# Editing a minibinder against a Meloidogyne Tr-type G domain protein

The binder covers a mostly helical surface of a Tr-type G domain-containing protein from Meloidogyne, where nonpolar side chains are bordered by charged and polar ones. All structures and outcomes here come from computation, not experiment.

Target sequence, possibly one domain of the protein: MENTKTTIVVIGHVDAGKSTTISHLIYKLGKYPLKTTMDFKEATGITDPKKLVETICGDCAVLIVDCGTVIDKVDQMYYNMGAMHIAKMNNVKQLIVAFNKMDETEFSEVRFKIIKSEIIEYMEKKNSYKPATVAFVPISGLAGDNIMKPSERMTWFKGWNIKKKEGIINGMTLLEALKTIKDI

Starting binder, 89 residues: GKREGETDDERRARIKAKHFAILDELLAILRAREGENISKEQARQIARDVFEEYLDDPDFYEDDLFILEFLLSLQVKKYLRERAARRAQ

Backbone model:
Amino acid sequence: MENTKTTIVVIGHVDAGKSTTISHLIYKLGKYPLKTTMDFKEATGITDPKKLVETICGDCAVLIVDCGTVIDKVDQMYYNMGAMHIAKMNNVKQLIVAFNKMDETEFSEVRFKIIKSEIIEYMEKKNSYKPATVAFVPISGLAGDNIMKPSERMTWFKGWNIKKKEGIINGMTLLEALKTIKDI
Amino acid sequence: GKREGETDDERRARIKAKHFAILDELLAILRAREGENISKEQARQIARDVFEEYLDDPDFYEDDLFILEFLLSLQVKKYLRERAARRAQ
Repeated sequence: MENTKTTIVVIGHVDAGKSTTISHLIYKLGKYPLKTTMDFKEATGITDPKKLVETICGDCAVLIVDCGTVIDKVDQMYYNMGAMHIAKMNNVKQLIVAFNKMDETEFSEVRFKIIKSEIIEYMEKKNSYKPATVAFVPISGLAGDNIMKPSERMTWFKGWNIKKKEGIINGMTLLEALKTIKDI
Repeated sequence: GKREGETDDERRARIKAKHFAILDELLAILRAREGENISKEQARQIARDVFEEYLDDPDFYEDDLFILEFLLSLQVKKYLRERAARRAQ
């Protein structure tokens, strides 16, 4: 099995916590054996239309959703819809949605489910990514919850499921979702 | 899609004309949302700038009004930020 390079573009609103999540993944990936090298591209917060369209390409998009209390929720949803749309049009085959800043919600299951439901509604209305193929993953980039290991503070989260050609794949963490990009 | 006998340049021109026919409606929506911070002439120039960036790839924007609206909204916000920065100097 040869080492391959997997390009992951991180998309999301400017304050969604992108740098903390990416730094955590880069540090931790050096401690786990993988058959593929993950190359992360940063597209969160890009407001130049040309640069945004040019940057959103790769094998998988990771949409970072700010679940916290500070962000303008309407502006975030609109931006995230646009970024997801660009990813779909640019033939990015897989989407993972990371619900960040769960620490600011006191790790609330209700908040996770509400925000997840809103994103799924968009996906269905716009013929975007099919929800059954998307891993919806609650995390805290700041605290590290559910990035590399399951969170003790979100025990209500029983894992994500995605449908692939070869069947249903299950997992808990963001890292496990990233491992589903291209077979190992 | 490409029509029989149509060159790539003819296809681009047809798609461009189609998108310009929709543009005034999209710009009216954007100006209402941004609270008339830009004039009609400024809005038209912003739209032309967006089309210049993307007119060479017709498959990207063909029949996709949402993506055009989204890109235009980003360009309007960019223009307003740059204008505010100049006024603060």

Target residues are always labelled as such; all others are the binder's. Initially, helix 3 lays Phe66, Ile67, Phe70, Leu71 and Leu74 across a patch running from target Pro49 to Met89, while Glu53 and Tyr54 of helix 2 meet target Lys50. Each mutant is built on the running best and compared with it.

## 1. Leu71Ile, Leu74Ala and Arg81Lys

Here Leu71Ile, Leu74Ala and Arg81Lys are examined. Predicted binding is diminished, and the edits are dropped.

In helix 3, Leu71 sits against target Pro49 and Val53, Leu74 against target Pro49 and Tyr79, and Arg81 hydrogen-bonds to target Thr47. Isoleucine's branching and alanine's small size may loosen this fit, but the mutant cannot be placed reliably enough to tell.

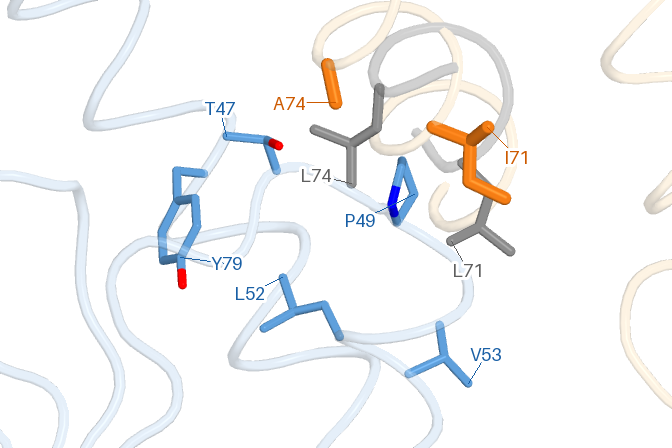
Leu74Ala and Leu71Ile near target Pro49, Val53 and Tyr79, with old side chains gray, new ones orange and target residues blue. Dashes in these pictures mark polar contacts in a single prediction; only those that persist from model to model count as bonds in the text.

## 2. Ile67Lys and Leu71Tyr

Swapped into the running best, Ile67Lys and Leu71Tyr impair modelled binding and are discarded.

Ile67 rests on target His85, Ile86 and Met89. A charge on this largely nonpolar surface could be costly, as could a bulky ring at 71, although the new contacts are uncertain.

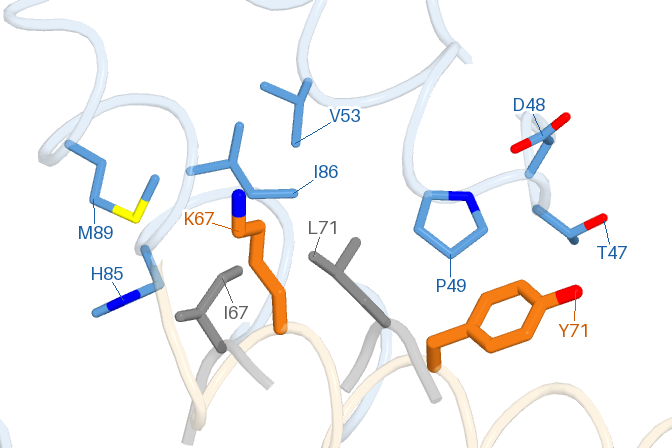
Ile67Lys and Leu71Tyr near target Pro49, Val53, His85, Ile86 and Met89.

## 3. Gln42Glu and Arg48Gln

Predicted affinity after Gln42Glu and Arg48Gln: improved. This mutant becomes the running best.

Neither helix 2 position touches the target consistently, before or after. Both edits make the binder more negative, but contacts do not explain the gain.

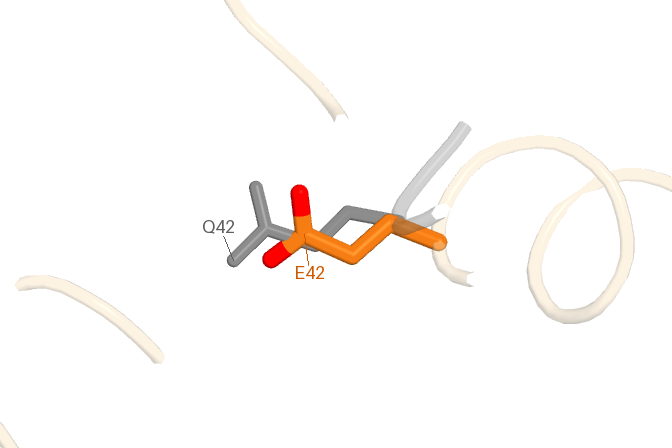
Gln42Glu, with no target residue close enough to draw.

## 4. Arg44Glu and Glu62Asp

Here Arg44Glu and Glu62Asp are examined. They weaken computed binding and are not kept.

Arg44 in helix 2 and Glu62 in helix 3 have no lasting target contacts, and the mutant's placement is doubtful, leaving the loss unexplained. Added negative charge is evidently no general recipe.

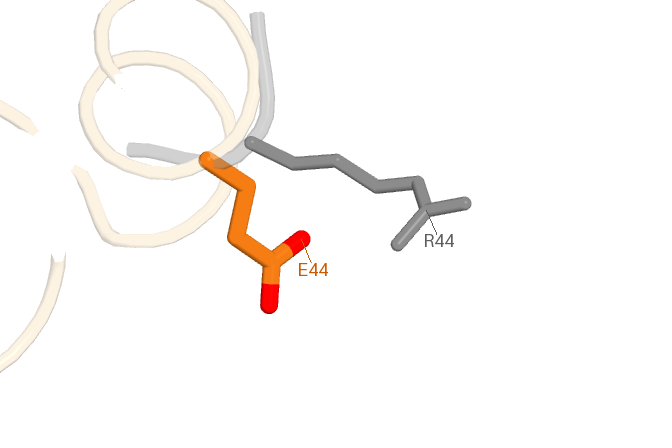
Arg44Glu, with no target residue in drawing range.

## 5. Lys18Arg and Ile38Pro

Introduced into the running best, Lys18Arg and Ile38Pro severely impair predicted binding and are set aside.

Neither Lys18 in helix 1 nor Ile38 in a loop holds the target. Proline restricts the backbone, but without a dependable model of the complex, neither edit can be blamed.

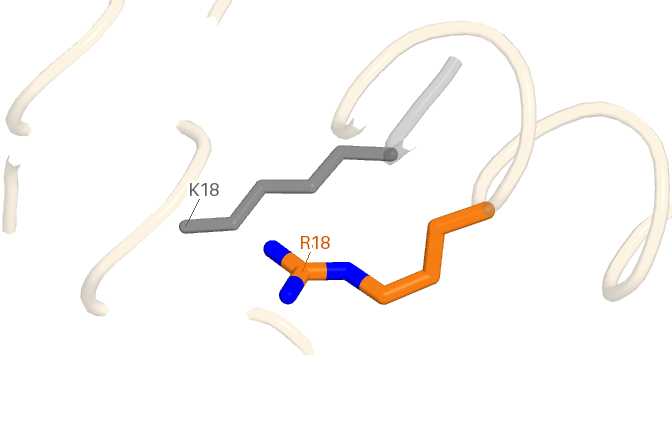
Lys18Arg overlaid on the earlier design's pose, with no target residue near enough to show.

## 6. Arg44Glu and Tyr79Phe

Expected affinity after Arg44Glu and Tyr79Phe: reduced. The running best stands.

Tyr79 in helix 3, like Arg44, has no stable target contact, and the binding arrangement is again unresolved. Two losses with Arg44Glu cast suspicion on that charge reversal, though it is not tested alone.

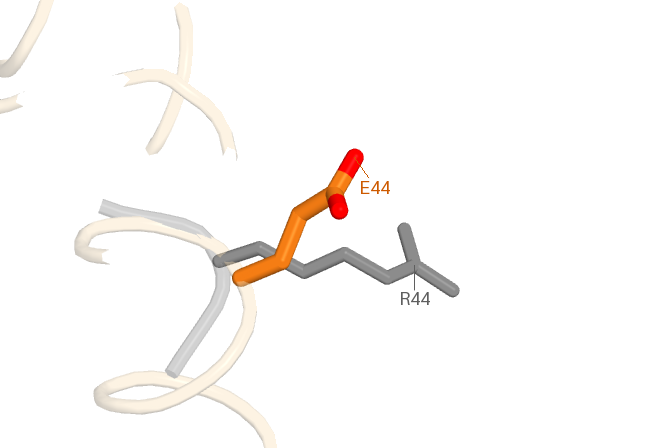
Arg44Glu overlaid on the earlier design's pose, with no target residue close enough to draw.

## 7. Leu27Glu, Ile38Pro and Tyr61Asp

Here Leu27Glu, Ile38Pro and Tyr61Asp are examined. Predicted binding is greatly enhanced, and all three enter the running best.

Loop residue Tyr61 gives up its contact with target Met89, and none of the new side chains engages the target steadily. Instead, the interface shifts. Tyr54 leaves target Pro49 and Lys50, while helix 1 gains contacts: Arg12 hydrogen-bonds to the backbone of target Met89 and leans on target Asn91, and Lys16 meets target Val53.

The edits probably act indirectly, perhaps by changing how the helices sit together, and none can be credited alone. Ile38Pro, also present in mutant 5, is clearly tolerable in this combination.

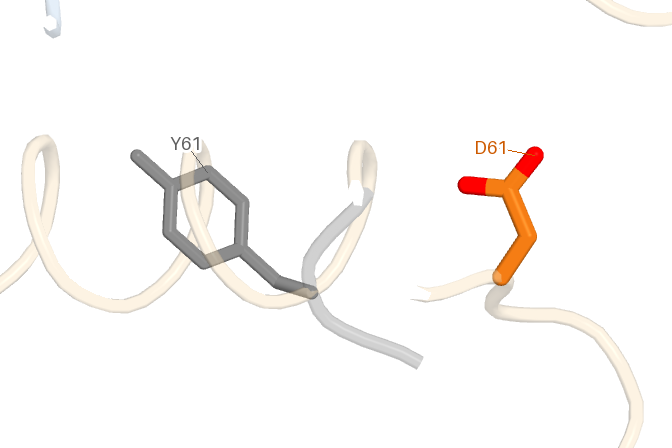
Tyr61Asp with the old binder overlaid on the new pose and no target residue in drawing range.

## 8. His19Leu and Arg81Glu

Swapped into the running best, His19Leu and Arg81Glu barely alter modelled binding and are not adopted.

In helix 1, Leu19 settles against target Met89, which histidine only grazes, and Leu74 picks up target Tyr79. Glu81, however, loses the hydrogen bond to target Thr47. These changes may cancel, or each may matter little.

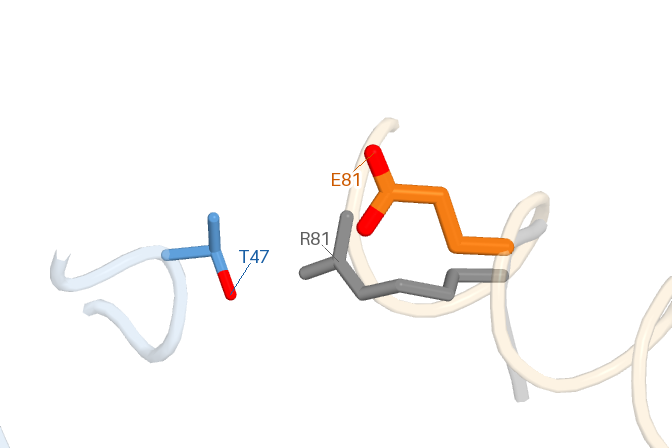
Arg81Glu beside target Thr47.

## 9. Phe66Val, Ile67Leu and Leu71Trp

Predicted affinity after Phe66Val, Ile67Leu and Leu71Trp: sharply reduced. None is retained.

Phe66 covers target Met81 and His85, a span valine probably cannot match. Leucine reshapes position 67, and tryptophan may crowd target Pro49 and Val53. All remain nonpolar, which suggests that shape matters, though no trustworthy pose confirms it.

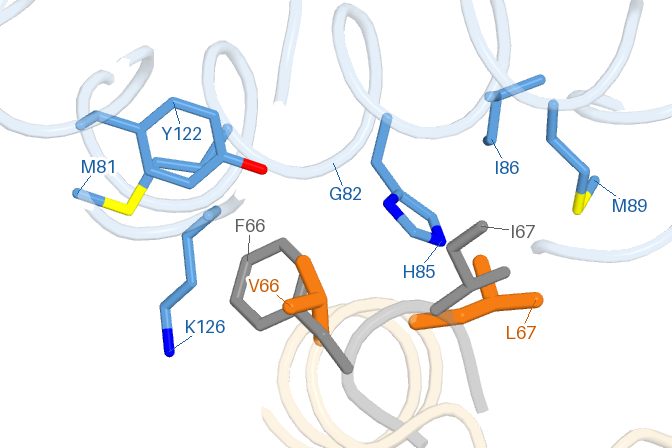
Phe66Val and Ile67Leu near target Met81, His85, Ile86 and Met89.

## 10. Lys16Arg, Asp63Glu and Ile67Val

Here Lys16Arg, Asp63Glu and Ile67Val are examined. Computed binding is essentially unaffected, so the running best stays.

Arg16 keeps the contact with target Val53. In helix 3, the longer Glu63 hydrogen-bonds to target His85, which aspartate only brushes, and reaches target Lys88. The smaller Val67 holds target His85 and Met89 but loses Ile86, possibly offsetting that gain.

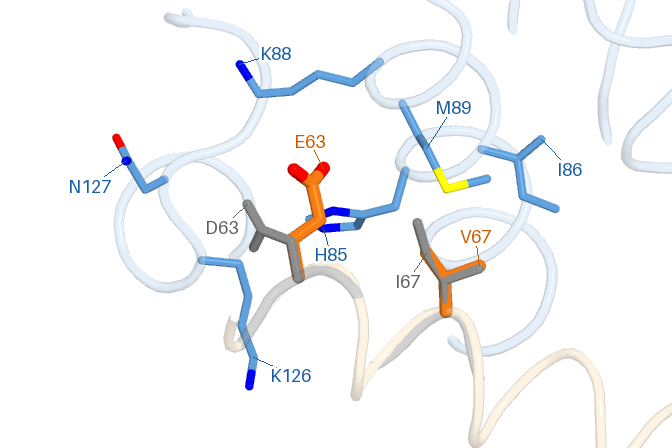
Ile67Val and Asp63Glu near target His85, Ile86, Lys88 and Met89.

## 11. Arg12Trp and Arg81Tyr

Placed in the running best, Arg12Trp and Arg81Tyr leave predicted binding about the same and are not carried forward.

Trp12 preserves the hydrogen bond to the backbone of target Met89, lies against that residue and also bonds to target Asn90. Tyr81 lets go of target Thr47, while Asp63 gains bonds to target His85 and Asn127. New hydrogen bonds need not bring a net benefit.

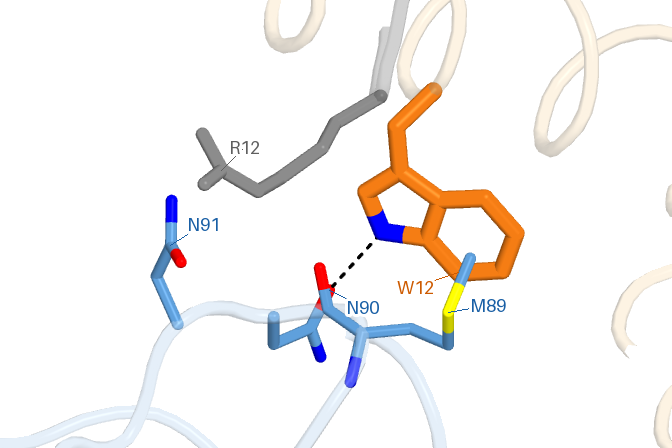
Arg12Trp beside target Met89, Asn90 and Asn91.

## 12. Leu71Lys and Leu74Glu

Modelled affinity after Leu71Lys and Leu74Glu: greatly reduced. Both are dropped.

Lys71 still touches target Pro49 and Val53, and Glu74 still touches target Pro49. Charged groups now face nonpolar partners, however, and probably shed water without compensation. Elsewhere, Ile67 loses target Met89 and Arg12 loses target Asn91.

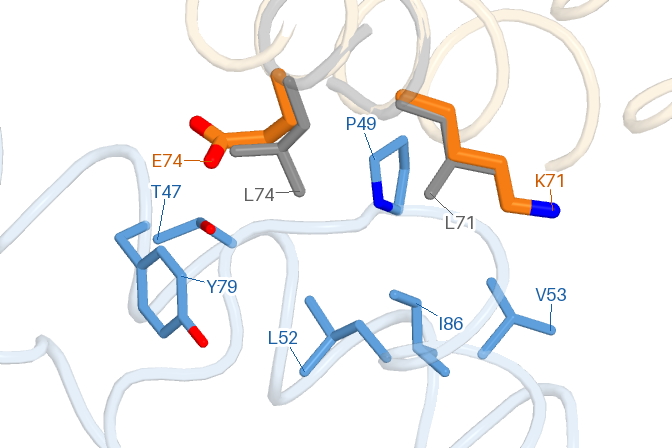
Leu74Glu and Leu71Lys near target Pro49, Val53 and Tyr79.

## 13. Arg12Phe, Ile67Phe and Leu74Val

Here Arg12Phe, Ile67Phe and Leu74Val are examined. Expected binding is diminished, and the running best remains.

Phe12 cannot hydrogen-bond through its side chain and only skims target Met89. Val74 keeps target Pro49, while Phe67 trades target Met89 for Val53. The larger ring may displace its neighbours, since Phe66 loses target His85 and Phe70 loses target Ile86, despite new backbone hydrogen bonds to target Tyr78.

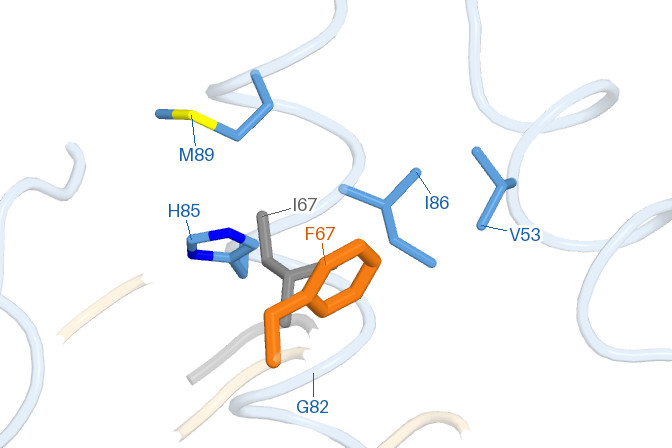
Ile67Phe among target Val53, His85, Ile86 and Met89.

## 14. Lys16Gln and Glu25Arg

Swapped into the running best, Lys16Gln and Glu25Arg make little difference to predicted binding and are left out.

Gln16 still rests on target Val53, suggesting that this contact needs no charge, and position 25 in helix 1 remains unengaged. Arg12 loses its hydrogen bond to target Met89, while Asp63 gains one to target Asn127.

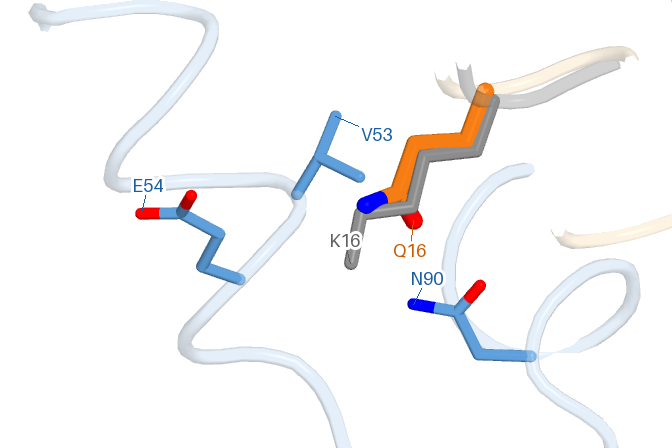
Lys16Gln near target Val53, Glu54 and Asn90.

## 15. Lys16Glu and Glu69Thr

Computed affinity after Lys16Glu and Glu69Thr: practically unchanged. Neither is adopted.

Glu16 keeps target Val53 but brings a like charge near target Glu54, and Arg12 again loses its hydrogen bond. New bonds from Asp63 to target His85 and Asn127 may compensate. In helix 3, Thr69 only grazes target Tyr78, as glutamate does.

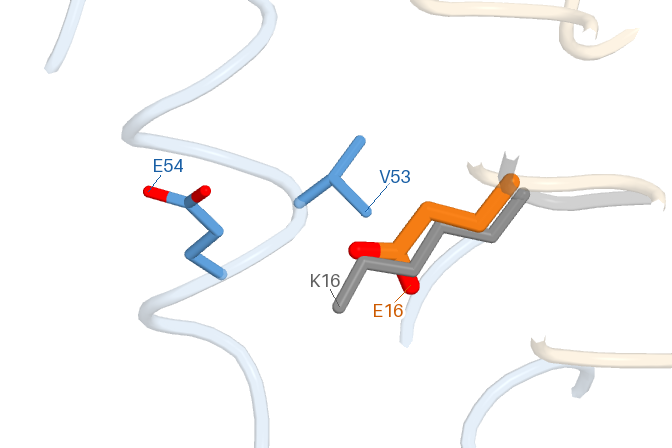
Lys16Glu beside target Val53 and Glu54.

## What this target wants

Mutant 7 is the overall best, with a confidently modelled interface and far better predicted binding than the start. It carries Leu27Glu, Ile38Pro, Gln42Glu, Arg48Gln and Tyr61Asp, none in steady contact with the target.

Final sequence: GKREGETDDERRARIKAKHFAILDELEAILRAREGENPSKEEARQIAQDVFEEYLDDPDFDEDDLFILEFLLSLQVKKYLRERAARRAQ

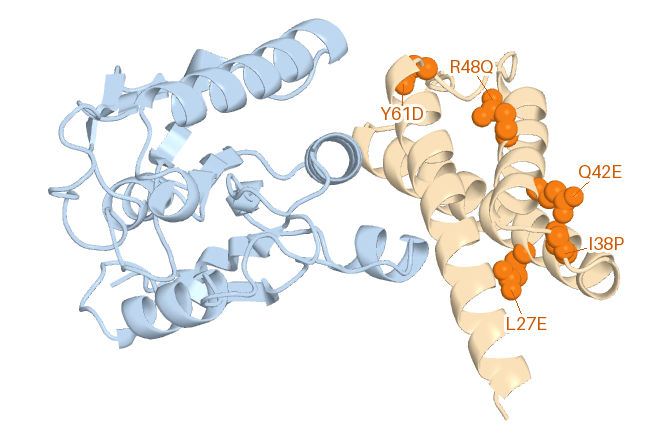
The final complex, with the target pale blue, the binder pale orange and side chains that differ from the start as orange spheres.

The predictions favor a fitted nonpolar face on helix 3. Aromatic Phe66 covers target Met81 and His85, and Phe70 spans target Leu52, Tyr78, Tyr79, Gly82 and Ile86. A branched isoleucine, or possibly valine, suits position 67, and leucines at 71 and 74 suit target Pro49. Helix 1 adds Phe20 against target Lys50, Val53 and Glu54, and Leu23 against target Pro49 and Lys50.

At the rim, Asp24 and Lys77 form salt bridges with target Lys50 and Asp75, respectively, although neither is tested by an edit. Arginine or tryptophan at 12 can bond to the backbone of target Met89, and positions 16 and 81 appear permissive.

The predictions argue against charges at 67, 71 and 74, bulky rings at 67 and 71, and shrinking 66 or 74, with the caveat that each comes alongside other edits. They also favor exploring positions outside the contact surface, where both the gains and several losses arise.